# Shaping a minibinder for the UPF0434 protein KDJ45_01470

How does a helical binder fit a surface where oily side chains lie among charged residues and open loops? Covering nonpolar groups usually pays, but burying a polar group has a cost unless it finds a partner. This site on the UPF0434 protein KDJ45_01470, from Alphaproteobacteria, poses that problem.

Target sequence: MGEDTSRENKNEGVVEVPPPASEPAPRELDPRLLAMLACPVSKRPLNYDRQRQELVSKAARLAFPIRDGVPLLTLDSARHLDE

Starting minibinder, 66 residues: SAAEFVEVLRDMSPRQLRRMRQQIMIQAKIMLDELGKRERRRMVREFRKVLARAGDPAFEEFFRNQ

All structures and binding effects here come from computation, and none from experiment. Each round alters the parent sequence, meaning the best design so far, and substitutions are carried forward only when they improve on it.

## Round 1: Q27E

Binder Gln27, in helix 2, hydrogen-bonds to the backbone of target Met36 and Ala38 and touches Leu37. What does an acid do in its place?

Q27E is predicted to diminish binding sharply, and the binder cannot be placed reliably. Glutamate lacks glutamine's side-chain hydrogen-bond donor, which those backbone groups probably need.

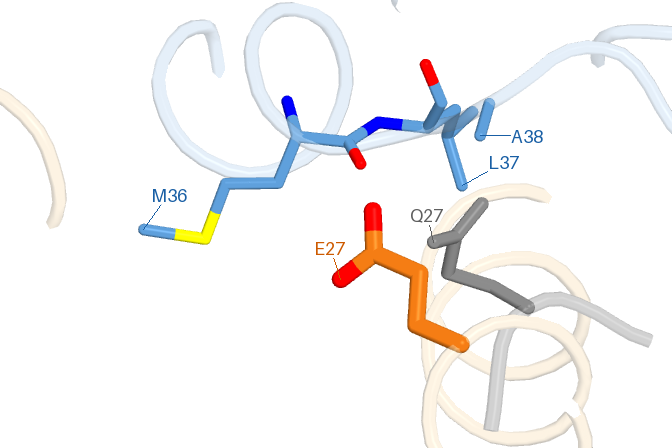
Q27E overlaid on the parent pose, with the old side chain gray, the new one orange, and target Met36, Leu37 and Ala38 blue. The close-ups each come from a single predicted structure, whose polar contacts are dashed; a bond that most other predictions lack is treated as absent in the text.

## Round 2: F5L

In helix 1, binder Phe5 rests against target Leu33 and Met36. How does leucine compare?

F5L ranks about level with the parent sequence. Leucine reaches only target Met36, suggesting that a smaller hydrophobic contact suffices.

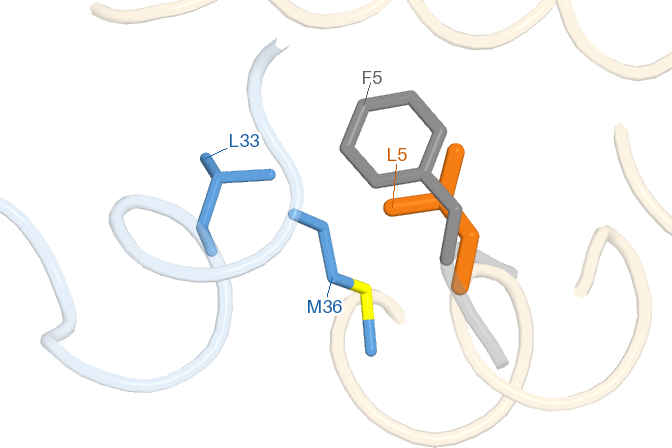
F5L beside target Leu33 and Met36.

## Round 3: I30E

Binder Ile30, in helix 2, lies against target Ala38, Pro40 and Lys43. What happens with a negative charge here?

I30E scores below the parent sequence. No dependable pose emerges, but the cost of stripping water from glutamate may outweigh any attraction to target Lys43.

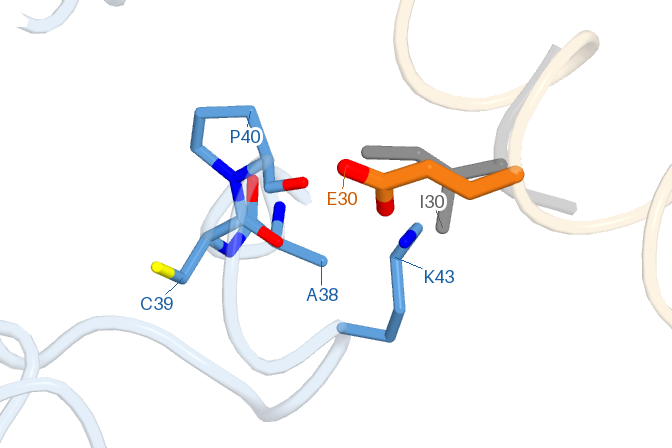
I30E overlaid on the parent pose, near target Ala38, Pro40 and Lys43.

## Round 4: V8P/R19A

Binder Val8 in helix 1 contacts target Arg32, Leu33 and Met36, while binder Arg19 in helix 2 has no consistent partner. How do proline and alanine fare?

The pair is computed to be unfavorable, and its placement is uncertain. Proline could distort helix 1, though neither substitution is tested alone.

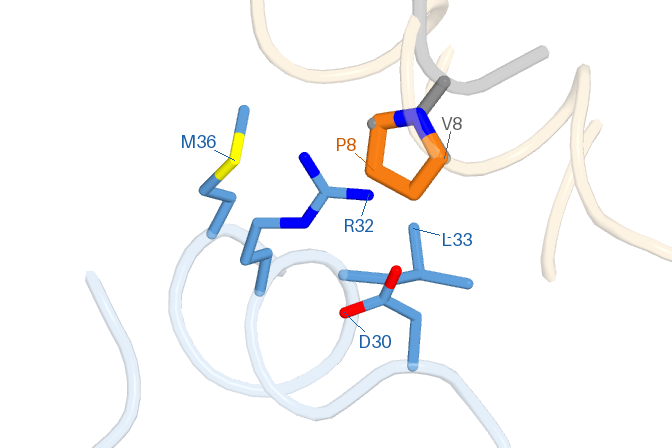
V8P near target Arg32, Leu33 and Met36.

## Round 5: V8S

What if binder Val8, beside target Arg32, Leu33 and Met36, becomes a small, polar serine?

V8S ranks far lower, with no convincing bound arrangement. Serine probably covers this oily patch of the target helix poorly.

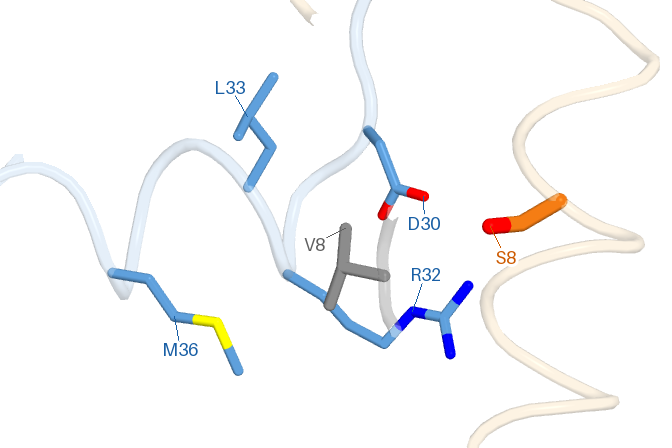
V8S overlaid on the parent pose, facing target Arg32, Leu33 and Met36.

## Round 6: V8Y/I30W

Binder Val8 meets the target helix, and binder Ile30 meets the loop around target Pro40. What do aromatic rings at both positions bring?

Together they are predicted to diminish binding. The pose is unresolved; crowding is plausible, but cannot be assigned to either ring.

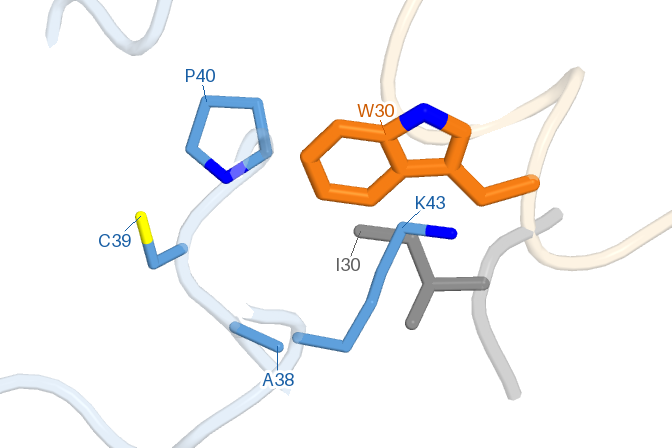
I30W beside target Ala38, Pro40 and Lys43.

## Round 7: M20Q

Binder Met20, in helix 2, nestles against target Leu33, Val70 and Pro71. How does an amide of similar length compare?

M20Q is predicted to boost binding and enters the parent sequence. Glutamine still touches target Leu33 and adds hydrogen bonds to the backbone of target Glu28 and Gly69. Pairing with these exposed loop groups likely explains the gain.

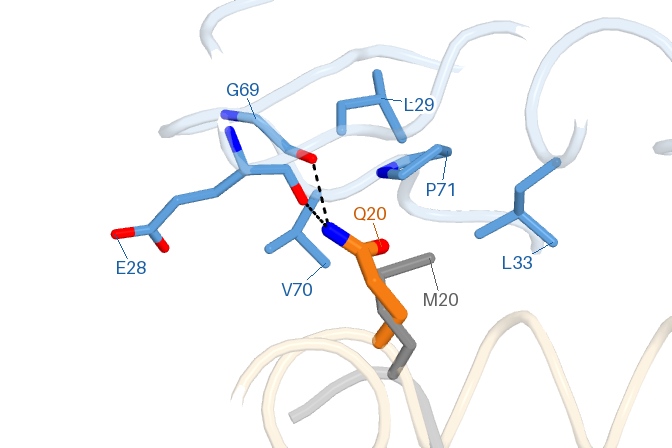
M20Q among target Glu28, Leu33, Gly69, Val70 and Pro71.

## Round 8: Q16E/K37R

Binder Gln16 in helix 2 grazes target Arg27, and binder Lys37 in helix 3 makes no lasting contact. What follows when they become glutamate and arginine?

The variant scores above the parent sequence, and both substitutions are kept. Neither new residue holds a target contact, so contacts leave the gain unexplained. Longer-range electrostatics might contribute.

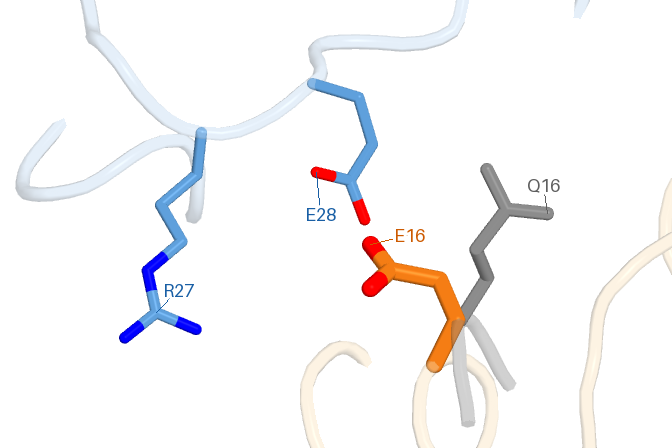
Q16E near target Arg27 and Glu28.

## Round 9: R19H

Binder Arg19 now forms a salt bridge with target Asp68 and hydrogen-bonds to its backbone, while lying near the like charge of target Arg27. What does histidine change?

R19H is computed to be unfavorable. Histidine keeps the backbone bond and touches target Val70, but losing the salt bridge apparently outweighs any relief from repulsion.

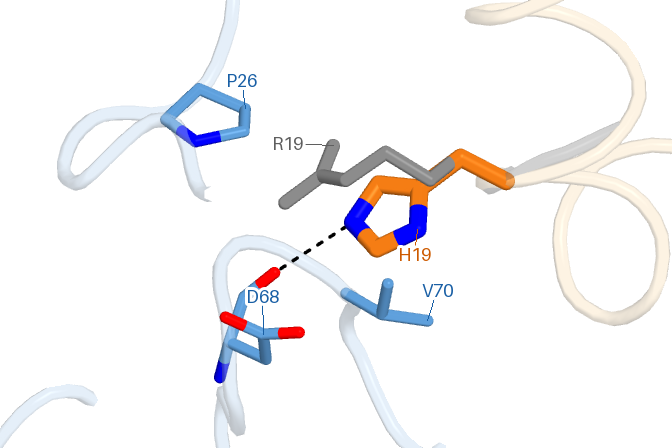
R19H near target Pro26, Asp68 and Val70, with the parent overlaid on the new pose.

## Round 10: Q23P

Within helix 2, binder Gln23 leans on target Leu33, Pro71 and Leu73. What is the effect of proline?

Q23P ranks far higher and is carried forward. Proline sits against target Val70 and Pro71, while target Met36 gains contact with binder Gln27 and loses it with binder Glu4 and Val8. Proline usually strains a helix, but here its compact, nonpolar ring may fit the target loop more snugly.

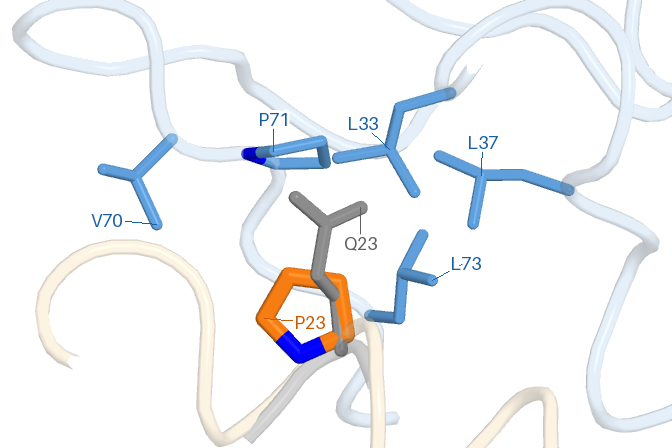
Q23P among target Leu33, Val70, Pro71 and Leu73.

## Round 11: M12I

Binder Met12, in a loop, only brushes target Asp30 and Leu33. Does a branched side chain make a difference?

Predicted binding is essentially unchanged. Isoleucine settles against target Leu33, a contact that seems to add little.

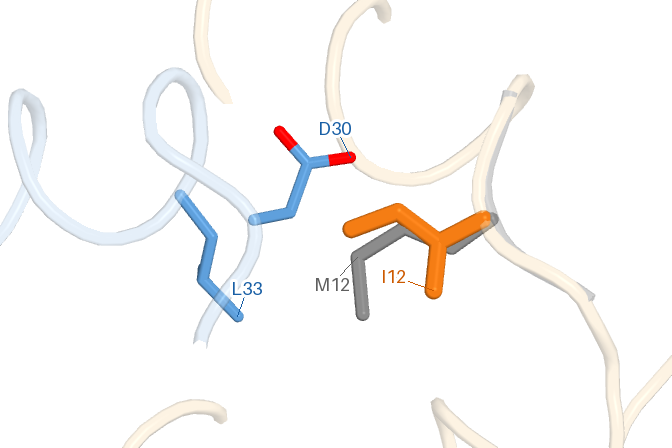
M12I beside target Asp30 and Leu33.

## Round 12: I24K

Binder Ile24, in helix 2, has no regular contact with the target. How does lysine fare there?

I24K scores far below the parent sequence. Lysine reaches target Leu33, binder Glu16 approaches the like-charged target Asp30, and binder Arg19 loses its backbone bond to target Asp68. Isoleucine may support the binder's own core, which a charge would disturb.

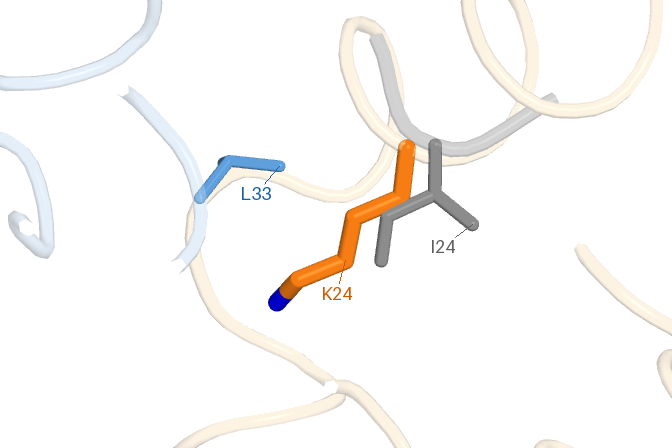
I24K next to target Leu33.

## Round 13: P23Y/Q27I

Binder Pro23 touches target Val70 and Pro71, and binder Gln27 bonds to the backbone of target Met36 and Ala38. What happens with tyrosine and isoleucine?

The combination is computed to be strongly unfavorable. In a shifted pose, tyrosine meets target Leu29 and Pro71, and isoleucine meets target Leu33, Met36 and Leu37. The backbone bonds from position 27 vanish, as do polar links to target Arg32, Asp68 and Gly69. These losses probably matter, though each substitution's share is unclear.

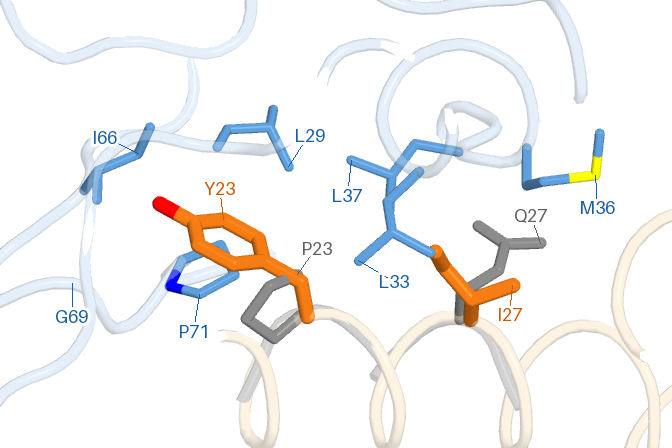
P23Y/Q27I near target Leu29, Leu33, Met36, Leu37 and Pro71, with the parent overlaid on the new pose.

## Round 14: D11P/I30V

Binder Asp11, in helix 1, forms a salt bridge with target Arg32, while binder Ile30 touches target Pro40 and Lys43. What do proline and valine do?

The pair scores about even with the parent sequence. Proline only skims target Arg32, and valine retains target Lys43. New contacts, binder Val8 with target Met36 and binder Ile26 with target Pro40, may offset the lost bridge.

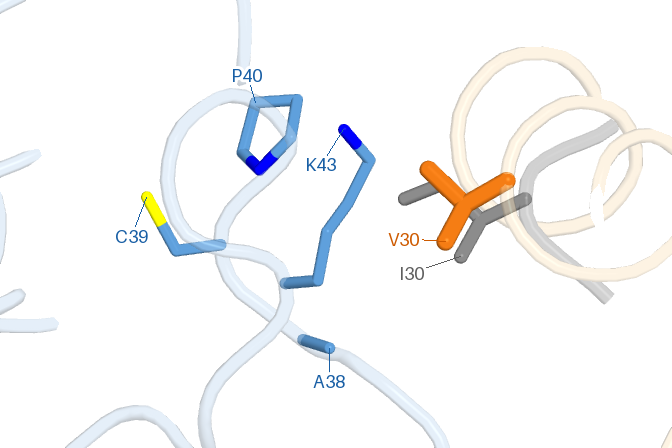
I30V near target Ala38, Pro40 and Lys43.

## Round 15: Q27L

Besides making its backbone bonds, binder Gln27 presses against target Met36 and Leu37. How does leucine suit these oily neighbors?

Q27L is predicted to diminish binding greatly. Leucine contacts target Leu33 and Leu37, but the pose moves, with the same polar losses as in round 13. Glutamate, isoleucine and leucine all lack a side-chain donor, which points to the amide as an anchor.

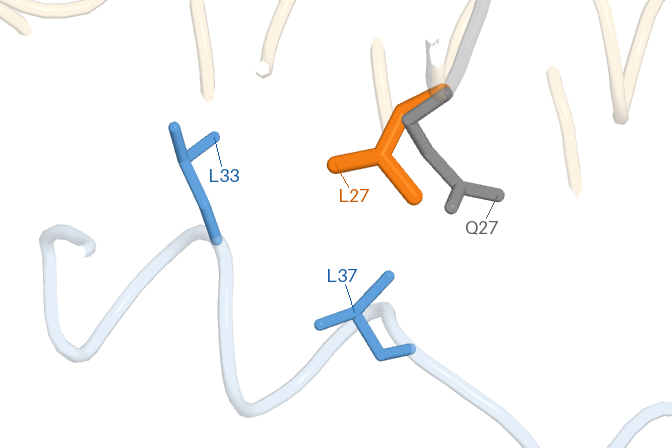
Q27L beside target Leu33 and Leu37, with the parent overlaid on the new pose.

## Round 16: A3E/Q20Y

Binder Ala3, in helix 1, has no stable target partner; binder Gln20 touches target Leu33 and Val70 and bonds to the Gly69 backbone. How do glutamate and tyrosine compare?

This variant ranks lower. Binder Glu3 finds no partner either, while tyrosine lies against target Leu29, Leu33 and Val70 without the backbone bond, a possible source of the decline.

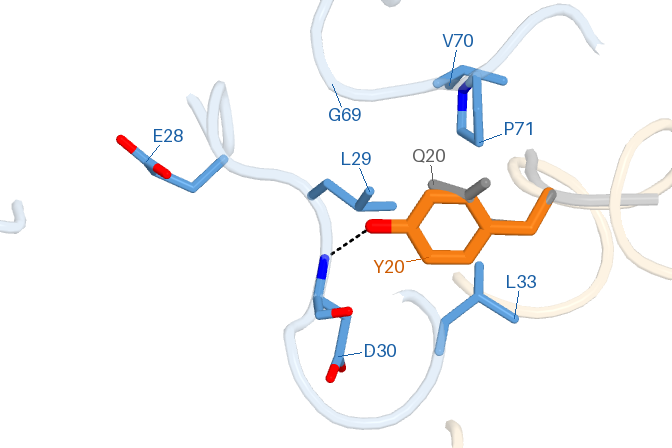
Q20Y among target Leu29, Leu33, Gly69 and Val70.

## Round 17: Q20Y

What happens when tyrosine replaces binder Gln20, the partner of target Gly69, with no other substitution?

Q20Y alone also scores below the parent sequence. The ring touches target Asp30, Leu33 and Val70, but the Gly69 bond disappears, along with binder Asp11's salt bridge. Glutamine outranks both methionine and tyrosine, probably because it pairs with the loop backbone.

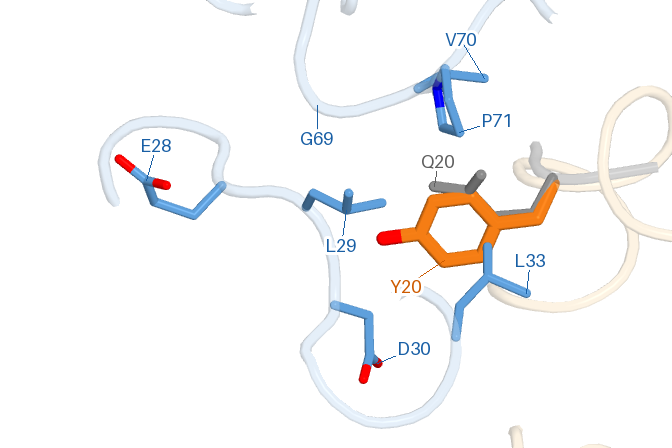
Q20Y among target Asp30, Leu33, Gly69 and Val70.

## Round 18: I30A

Binder Ile30 rests on target Pro40 and Lys43. What does trimming it to alanine do?

I30A is computed to be roughly neutral. Alanine loses those contacts, while binder Glu4 and Val8 regain target Met36. Bulk here seems dispensable, so the earlier glutamate penalty more likely reflects charge than lost packing.

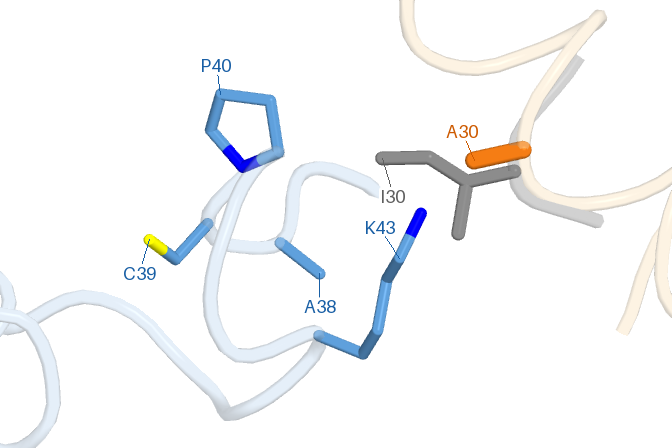
I30A near target Ala38, Pro40 and Lys43.

## The resulting design

The best design comes from round 10 and carries Q16E/M20Q/Q23P/K37R. It ranks far higher than the start, and its interface is predicted with confidence.

Final sequence: SAAEFVEVLRDMSPRELRRQRQPIMIQAKIMLDELGRRERRRMVREFRKVLARAGDPAFEEFFRNQ

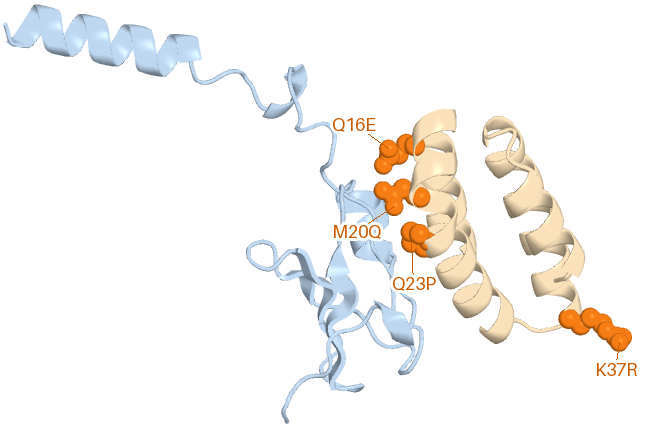
The final complex, with the target pale blue, the binder pale orange and side chains that differ from the start as orange spheres.

## What this target wants from a binder

The predictions favor a helix 2 that combines hydrogen bonds to the target backbone with compact nonpolar packing. Glutamine is preferred at binder position 27, reaching target Met36 and Ala38, and at binder position 20, reaching target Gly69. Between them, binder Pro23 fits against target Val70 and Pro71. Arginine is favored over histidine at binder position 19, beside target Asp68. Q16E/K37R helps as a pair, for reasons the contacts do not reveal.

On helix 1, the models favor hydrophobic side chains facing the target helix: valine at position 8, and phenylalanine or leucine at 5. Binder positions 12 and 30 tolerate modest nonpolar replacements, and Asp11's salt bridge can be spared, at least alongside I30V.

The predictions argue against replacing either anchoring glutamine with an oily or aromatic residue, and against serine at binder position 8, lysine at 24, or glutamate at 27 or 30. Even among hydrophobic neighbors, a side chain that satisfies the target's backbone can be worth more than an oilier one.